Target, a bacterial CopZ zinc binding domain-containing protein: MKRKSSVFKKCSGCGASWLDRSLFLSDPNVKLVGYQVHFKDLELGLFLFNHSCGSTVSLEARNFTDLYKGPVFKDNKKNTCECGGLCLHSEELSPCPVKCECAYVREVLLLINNVIKK

Starting design, a 93-residue minibinder: QSLAEYRAEVRRENERLVREVEREFGLGARYRLYVREGGDAIVVRLEGRDPSLSEEELYRILWEFIKRAVDSPLFGNRYRFIIEPEIVRRARQ

Predicted starting complex, target first:
């Protein structure tokens, strides 16, 4: 049986559901709290949101990367001395301080947290 | 619920998810999925005696565990999930 495609996300803790991304992002009971990085494919990484019921809901970053319209870098800086290691801490939402391939995803986090969900 | 009881539930859920992922990916005797909790972290690694699976396949297995754990209502955002860089015990003994 295929996954039901009529909803964008369902909370595994309480069963609340969101039909589309706009409803999910506009819901005041949903707060962006983290990003679990997928080091082989950044867009498969998980944006982590807390729901007011006490559960965390996750969505792949690719569901949100179209929100960012700025530059995307190709350099992998994750193992260099320039990298601050932000991606090792899932609770870290700060933008990346270097022009690394991962930086654009962190700009999406900033957009969601500081502009869309204020 | 006491902290000790909660941590026991977390360990049981980790063990359940490990078994589920090991079964789904046929990890048998060649690889073992290890999960441990410590403080605010759950560390995930894959160890094996024969690295016949590609790094991409091994990473996909570890990622599948994380996806299931993150969506489990038991964990919430109380834990950071860490993939240890050592994916596999080396094939060399």
């Amino acid at each position: 049986m295929k996954r039901k495609s009529s909803v964008f996300k369902k909370c595994s803790g309480c069963g609340a559901s969101w039909l589309d991304r706009s409803l999910f992002l506009s819901d005041p009971n949903v707060k962006l709290v983290g990003y679990q990085v997928h080091f082989k494919d950044l867009e498969l990484g998980l944006f982590l949101f807390n729901h007011s019921c006490g559960s965390t809901v996750s969505l792949e970053a690719r569901n949100f990367t179209d929100l960012y319209k700025g530059p995307v870098f190709k350099d992998n800086k994750k193992n260099t001395c320039e990298c601050g290691g932000l991606c090792l801490h899932s609770e870290e939402l700060s933008p990346c301080p270097v022009k690394c391939e991962c930086a654009y995803v962190r700009e999406v986090l900033l957009l969601i947290n500081n502009v869309i969900k204020k | 619920q006491s902290l000790a009881e909660y941590r026991a539930e977390v360990r049981r859920e980790n063990e359940r998810l490990v078994r589920e992922v090991e079964r789904e990916f046929g990890l048998g005797a060649r690889y073992r999925l290890y999960v441990r909790e410590g403080g605010d972290a759950i560390v995930v690694r894959l160890e094996g005696r024969d690295p016949s699976l590609s790094e991409e396949e091994l990473y996909r297995i570890l990622w599948e565990f994380i996806k299931r754990a993150v969506d489990s209502p038991l964990f919430g955002n109380r834990y950071r999930f860490i993939i240890e860089p050592e994916i596999v015990r080396r094939a060399r003994q």

The site was a set of target strands presenting Q36, L46, T56 and S58, bordered by a loop running from V37 to K40. Below, target residues are always marked as such, and all others belong to the binder. Every structure here was predicted, and every verdict on binding was computed from those structures rather than measured.

At the start, the binder's second helix lay along this surface. E55 formed a salt bridge with target K40, Y59 rested against target H38 and K40, and W63, K67 and V70 gathered around target L46. D71 paired with target K9 and hydrogen bonded to target S12 and S58. Beyond the helix, the backbones of G76 and N77 bonded to target T56, and that of F81 to target Q36. Each candidate was made from the best design so far, called the template.

Candidate 1 combined K to T at position 67 with D to Y at position 71, and its predicted engagement with the target faded sharply. In the template, K67 lay against target L46, while D71 held target K9 and S58. The variant could not be placed reliably on the target. Tyrosine cannot replace a salt bridge, which may have mattered, but the two mutations were not separated.

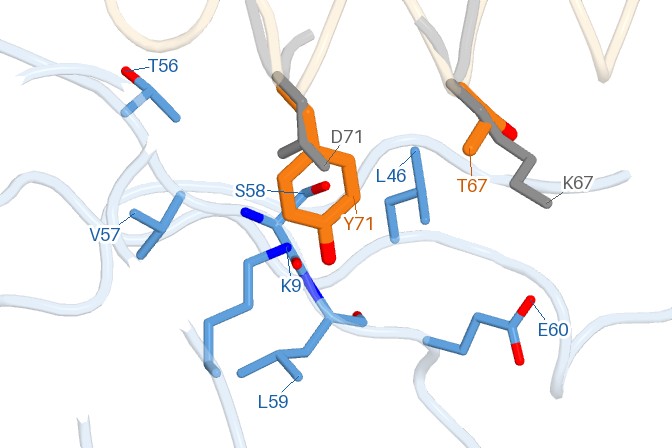
D to Y at position 71 and K to T at position 67, overlaid on the earlier pose near target K9, L46 and S58, with old side chains gray, new ones orange and target residues blue. The close-ups each come from a single predicted structure, whose polar contacts are dashed; only those that persist from model to model count as bonds in the text.

Candidate 2 carried I to E at position 82, which the model said greatly strengthened the interface. Neither side chain at this third-strand position kept steady contact with the target. Elsewhere, V88 and R92 of the third helix settled against target F39, R92 also reached target K78, and N77 lost its backbone bond to target T56. The benefit was probably indirect, through the placement of that helix. This candidate became the template.

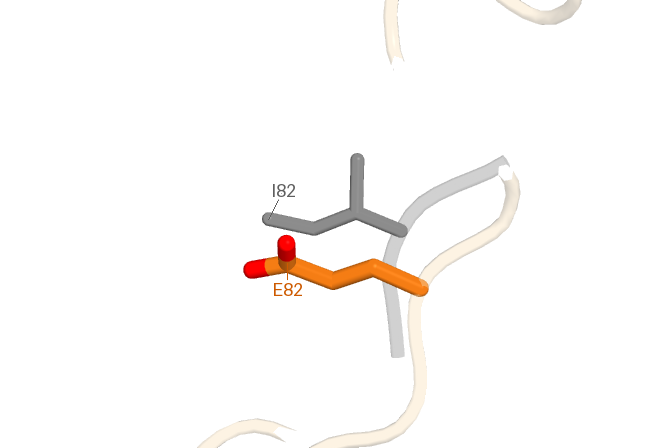
I to E at position 82, with no target residue close enough to draw.

In candidate 3, G to S at position 28 together with Y to D at position 59 was predicted to hurt binding badly. G28 sat in a loop with no lasting target contact, whereas Y59 leaned on target H38 and K40 and bonded to the backbone of target F39. No dependable pose emerged. Losing the aromatic ring was the likelier cause, although the loop mutation may have contributed.

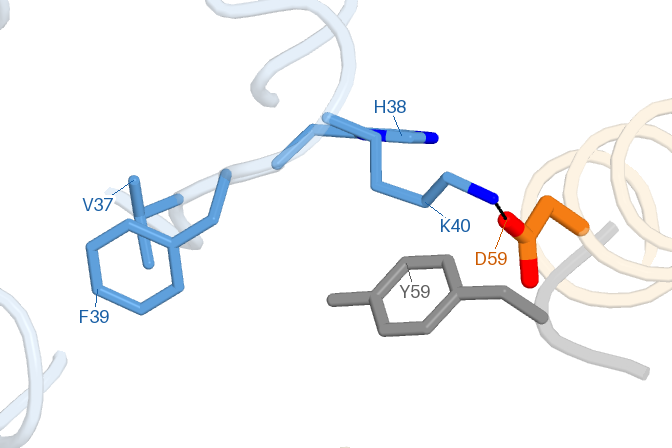
Y to D at position 59, beside target V37, H38, F39 and K40.

Carrying P to D at position 85, candidate 4 was heavily impaired in predicted binding relative to the template. Neither residue held on to the target, but V88 and R92 came away from target F39, and R92 from target K78. Proline restricts the backbone, and here it may have set the third helix at an angle that allowed those contacts.

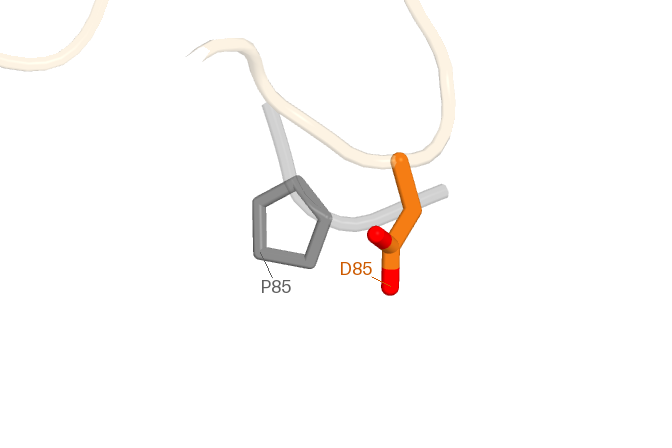
P to D at position 85, with no target residue within drawing range.

For candidate 5, R to M at position 80 and Q to M at position 93, the computed direction of binding was downward. R80, on the third strand, had only grazed target S90 and E91, and methionine merely brushed target L48 and S90. At the chain's end, position 93 lost its backbone hydrogen bond to target N76. Neither methionine found a snug hydrophobic seat, and the cost could not be assigned to either alone.

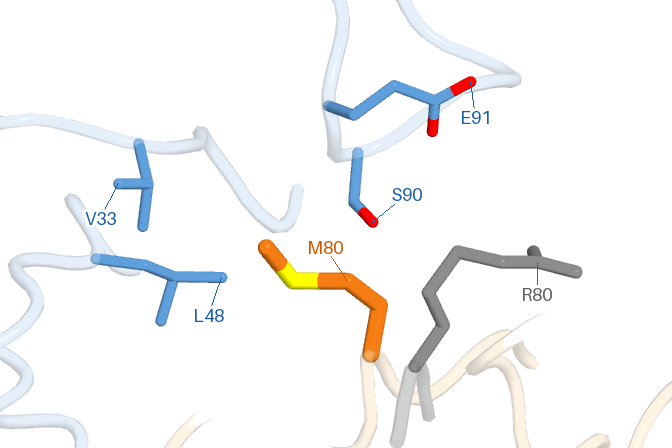
R to M at position 80, near target V33, L48, S90 and E91.

When G to Y at position 76 was introduced in candidate 6, the predicted verdict was severe impairment. The loop glycine had made a backbone hydrogen bond to target T56, while tyrosine rested against target G54 instead. Glycine permits backbone angles that other residues resist, so the loop may have needed that freedom more than added bulk.

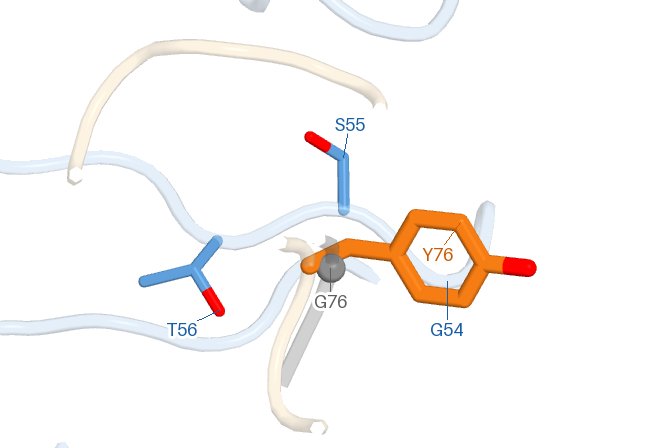
G to Y at position 76, beside target G54, S55 and T56.

With K to H at position 67, candidate 7's modelled engagement with the target faded. In this template, lysine only skimmed target L46 and E60. Histidine sat more firmly on target L46, while Q93 lost its backbone bond to target N76. A long, positive side chain may suit the neighbourhood of target E60 better than a short, mostly neutral ring.

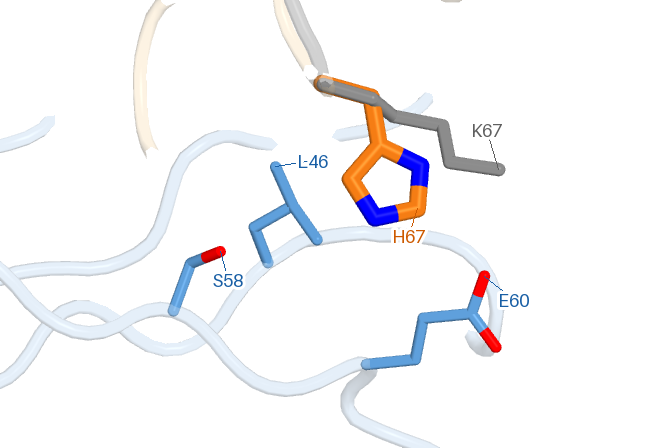
K to H at position 67, near target L46, S58 and E60.

Candidate 8 had E to H at position 56, and the model said it weakened the interface. E56, on the second helix, had been in light contact with target K40, and histidine kept no regular contact at all. Removing a negative charge near that lysine plausibly cost some attraction, which can act without close packing.

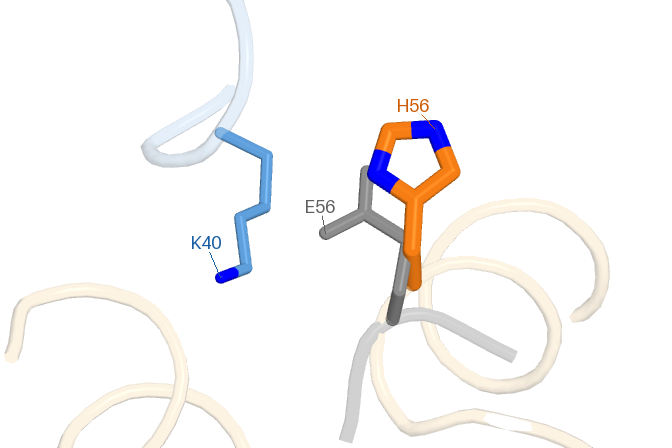
E to H at position 56, with target K40.

The F to R mutation at position 81, candidate 9, was predicted to hurt binding greatly. The backbone of F81 had bonded to target Q36, but arginine had no stable partner on the target. Although E82 gained a hydrogen bond to target S90, the third helix lost its packing against target F39 and K78. The phenylalanine ring may have supported the binder's own fold, a job poorly suited to a charged side chain.

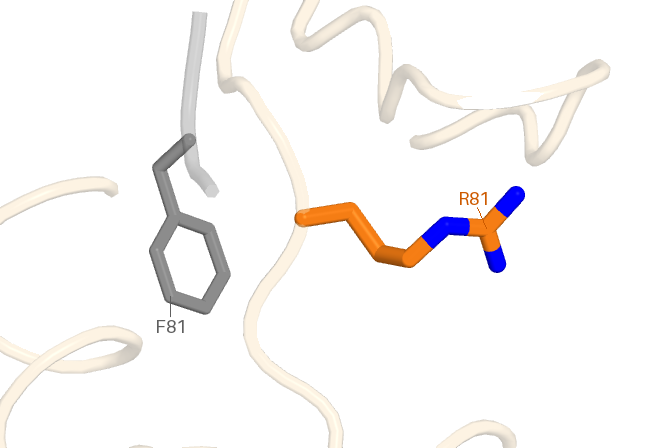
F to R at position 81, with the old binder overlaid on the new pose and no target residue near enough to draw.

Carrying Y to S at position 59, candidate 10 fell far below the template in predicted binding. Serine scarcely reached target H38, giving up tyrosine's packing on the target loop and its bond to the backbone of target F39. V88 and R92 also left target F39. Together with the earlier aspartate, this suggested that a small polar residue could not fill the ring's place.

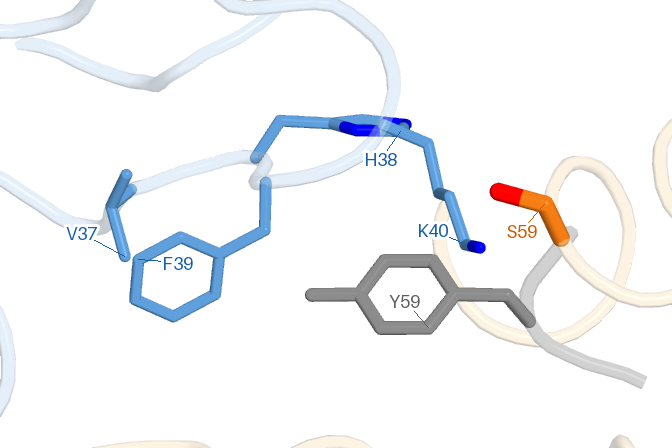
Y to S at position 59, against the target loop from V37 to K40.

For candidate 11, A to Q at position 91, predicted binding pointed steeply downward. Alanine, in the third helix, had sat just within reach of target F39 and K40. Glutamine made no lasting contact, and its neighbours V88 and R92 lost their hold on target F39. A small side chain here probably left room for the helix to approach.

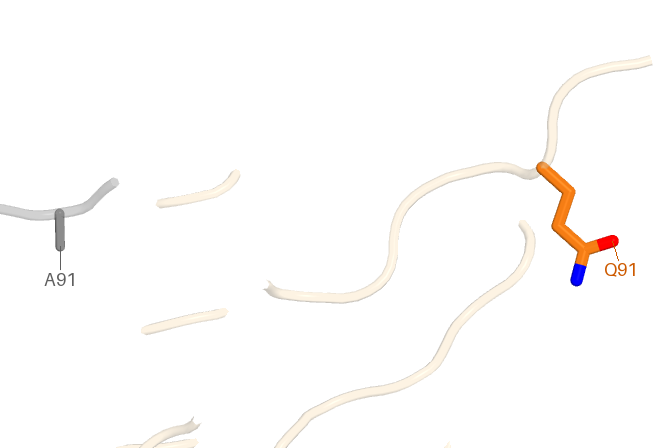
A to Q at position 91, with the old binder superposed on the new pose and no target residue close enough to show.

With D to E at position 71 introduced in candidate 12, the computed verdict was impairment. Glutamate kept the salt bridge to target K9 and the hydrogen bonds to target S58. However, the backbone bond to target S12 disappeared, as did P73's packing there and Q93's bond to target N76. Charge alone seemed insufficient, and the extra methylene may have pushed the binder away from target S12.

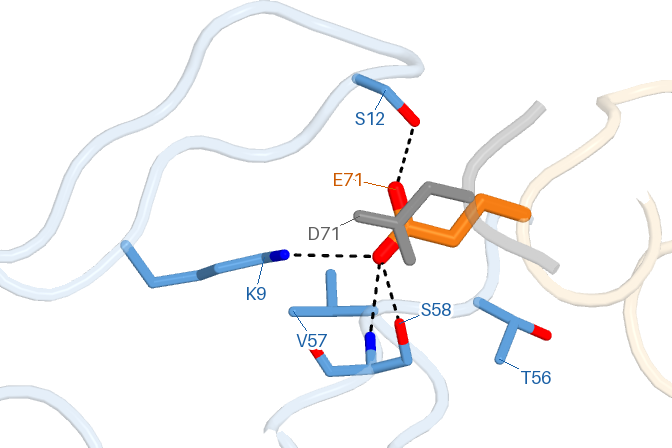
D to E at position 71, among target K9, S12 and S58.

Candidate 13 bore E to Y at position 56, and its expected engagement with the target dropped sharply. Tyrosine exchanged a glancing contact with target K40 for equally faint ones with target D41 and L44. P73 came off target S12, and V88 and R92 came off target F39. As with histidine, an aromatic ring appeared to be a poor trade for the acid.

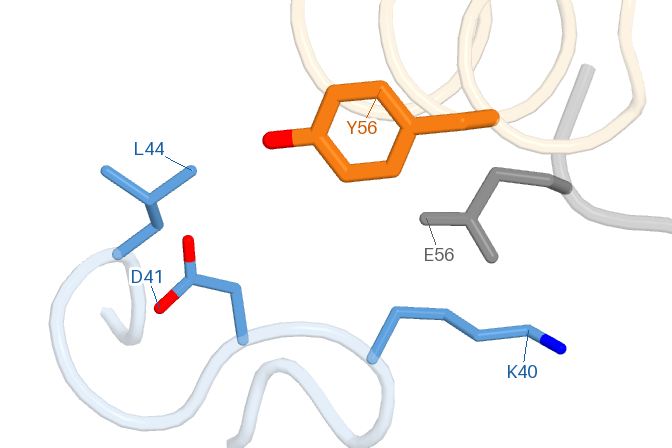
E to Y at position 56, near target K40, D41 and L44.

Candidate 14 paired L to E at position 3 with W to M at position 63, and the model said this strengthened the interface. Position 3, in the first helix, had no steady target contact before or after. Methionine kept tryptophan's packing on target Q36, V37, H38 and L46, but not on target G45. K67 now pressed on target L46, and V70 on target L48 and T56, while the hydrogen bonds from Y59 to target F39 and from F81 to target Q36 were lost. A slimmer, flexible side chain may have let the second helix seat better, though neither mutation was tested alone. Both were carried into the new template.

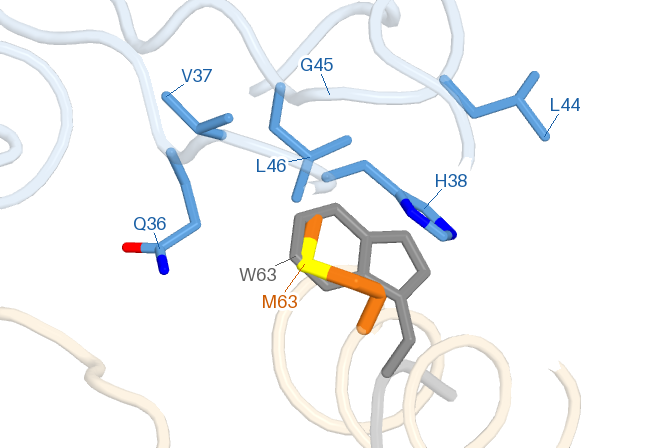
W to M at position 63, surrounded by target Q36, V37, H38, G45 and L46.

K to R at position 67, candidate 15, was predicted to be roughly neutral for binding. Lysine by now lay on target L46 and formed a salt bridge with target E60. Arginine kept the packing without the bridge, suggesting that length and positive charge mattered more than that exact pairing. The template kept its lysine.

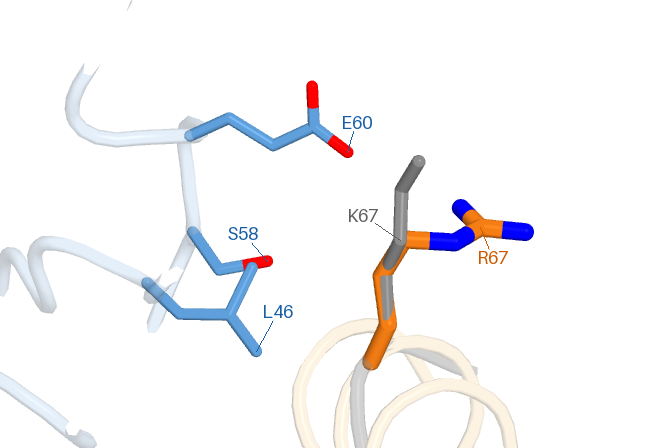
K to R at position 67, beside target L46, S58 and E60.

Carrying E to R at position 15 and P to D at position 85, candidate 16 was greatly impaired in modelled binding. Neither position engaged the target directly, yet V88 and R92 left target F39, and R92 lost its bond to the backbone of target K78. This resembled the effect of aspartate 85 alone, so the first-helix arginine was not needed to explain it.

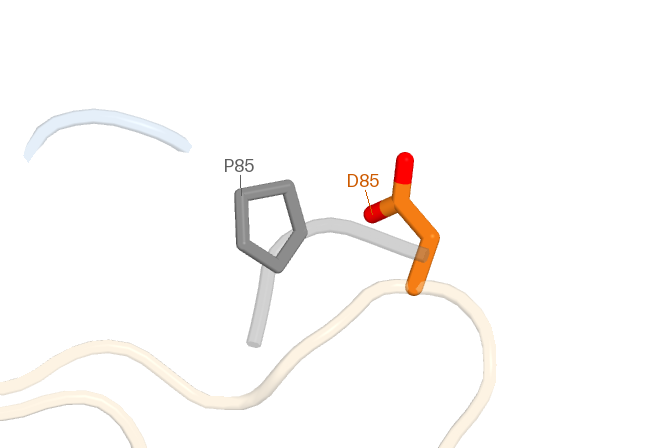
P to D at position 85, with no target residue near enough to appear.

For candidate 17, I to G at position 87, the predicted direction of binding was strongly downward. Neither residue had a steady target contact, but V88 and R92 slipped off target F39, and Y59 off target K40. Glycine favors helices poorly and offers no side chain for internal packing, so it may have loosened the third helix.

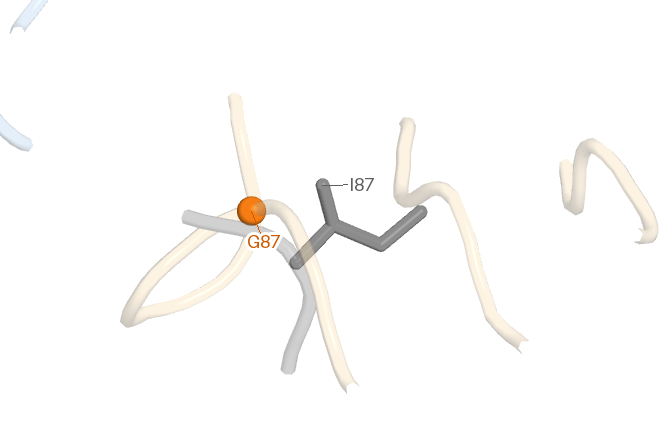
I to G at position 87, with no target residue in drawing range.

When R to V at position 92 was introduced in candidate 18, the computed verdict was essentially no change. Valine still lay against target F39 and K78 and kept the backbone bond to target N79. Arginine's contact with target L88 and its bond to the backbone of target K78 were lost, while N77 gained a bond to target G54. Nonpolar packing seemed to be the main job of this side chain. The template kept R92.

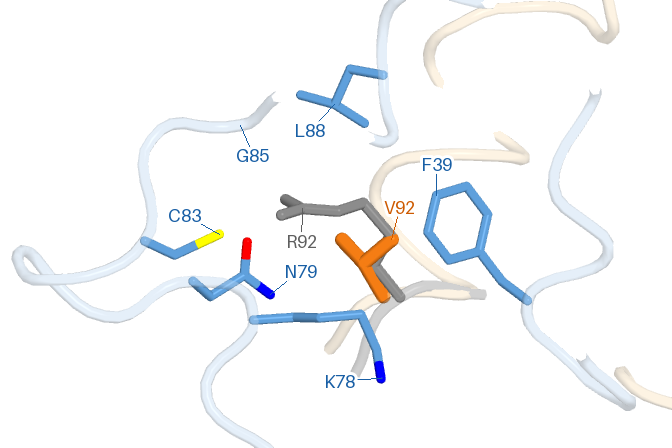
R to V at position 92, among target F39, K78, N79 and L88.

Candidate 19 joined V to A at position 70 with I to G at position 87, and its predicted engagement faded drastically. V70 had nestled against target L48, T56, V57 and S58, and the variant gave no trustworthy pose. Alanine would cover less of that surface, but glycine 87 had already been very damaging alone, so the share due to position 70 remained unknown.

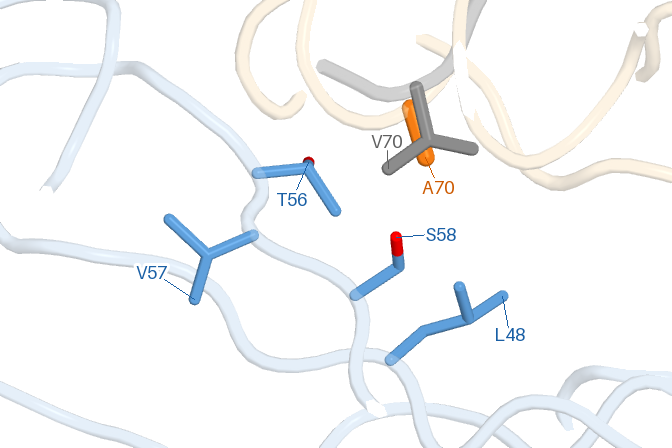
V to A at position 70, facing target L48, T56, V57 and S58.

The best design overall was candidate 14, predicted to bind far better than the start. It carried L to E at position 3, W to M at position 63 and I to E at position 82.

Final sequence: QSEAEYRAEVRRENERLVREVEREFGLGARYRLYVREGGDAIVVRLEGRDPSLSEEELYRILMEFIKRAVDSPLFGNRYRFEIEPEIVRRARQ

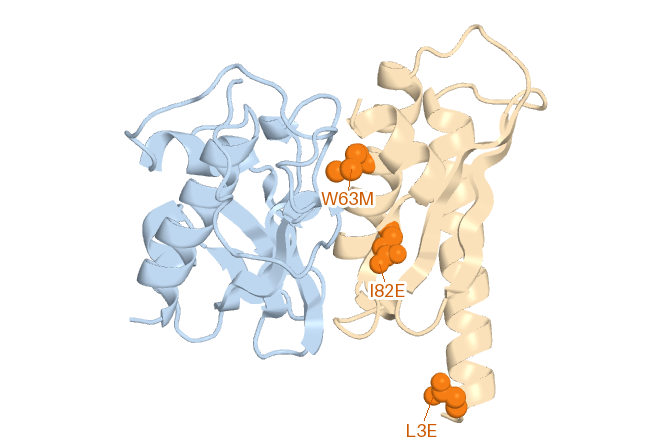
The whole final complex, with the target pale blue, the binder pale orange and the side chains that differ from the start as orange spheres.

Taken together, the predictions favored a second helix that carried most of the interface. It called for a large aromatic residue at 59 against target H38, F39 and K40, and hydrophobic side chains at 63 and 70 over the target strands, with methionine and valine in the best design. Position 67 suited a long, positive residue near target L46 and E60, while 71 preferred aspartate, even over glutamate, beside target K9 and S12. An acid at 56 and glycine at 76 fared better than their replacements.

The predictions also favored a third helix resting on target F39 through V88 and position 92, where either arginine or valine served. That contact appeared with glutamate at 82 and seemed to depend on F81, P85, I87 and A91, whose side chains had little or no contact with the target. The changes to avoid were small polar residues at 59, rings at 56, 67 or 76, arginine at 81, aspartate at 85, glycine at 87 and added bulk at 91.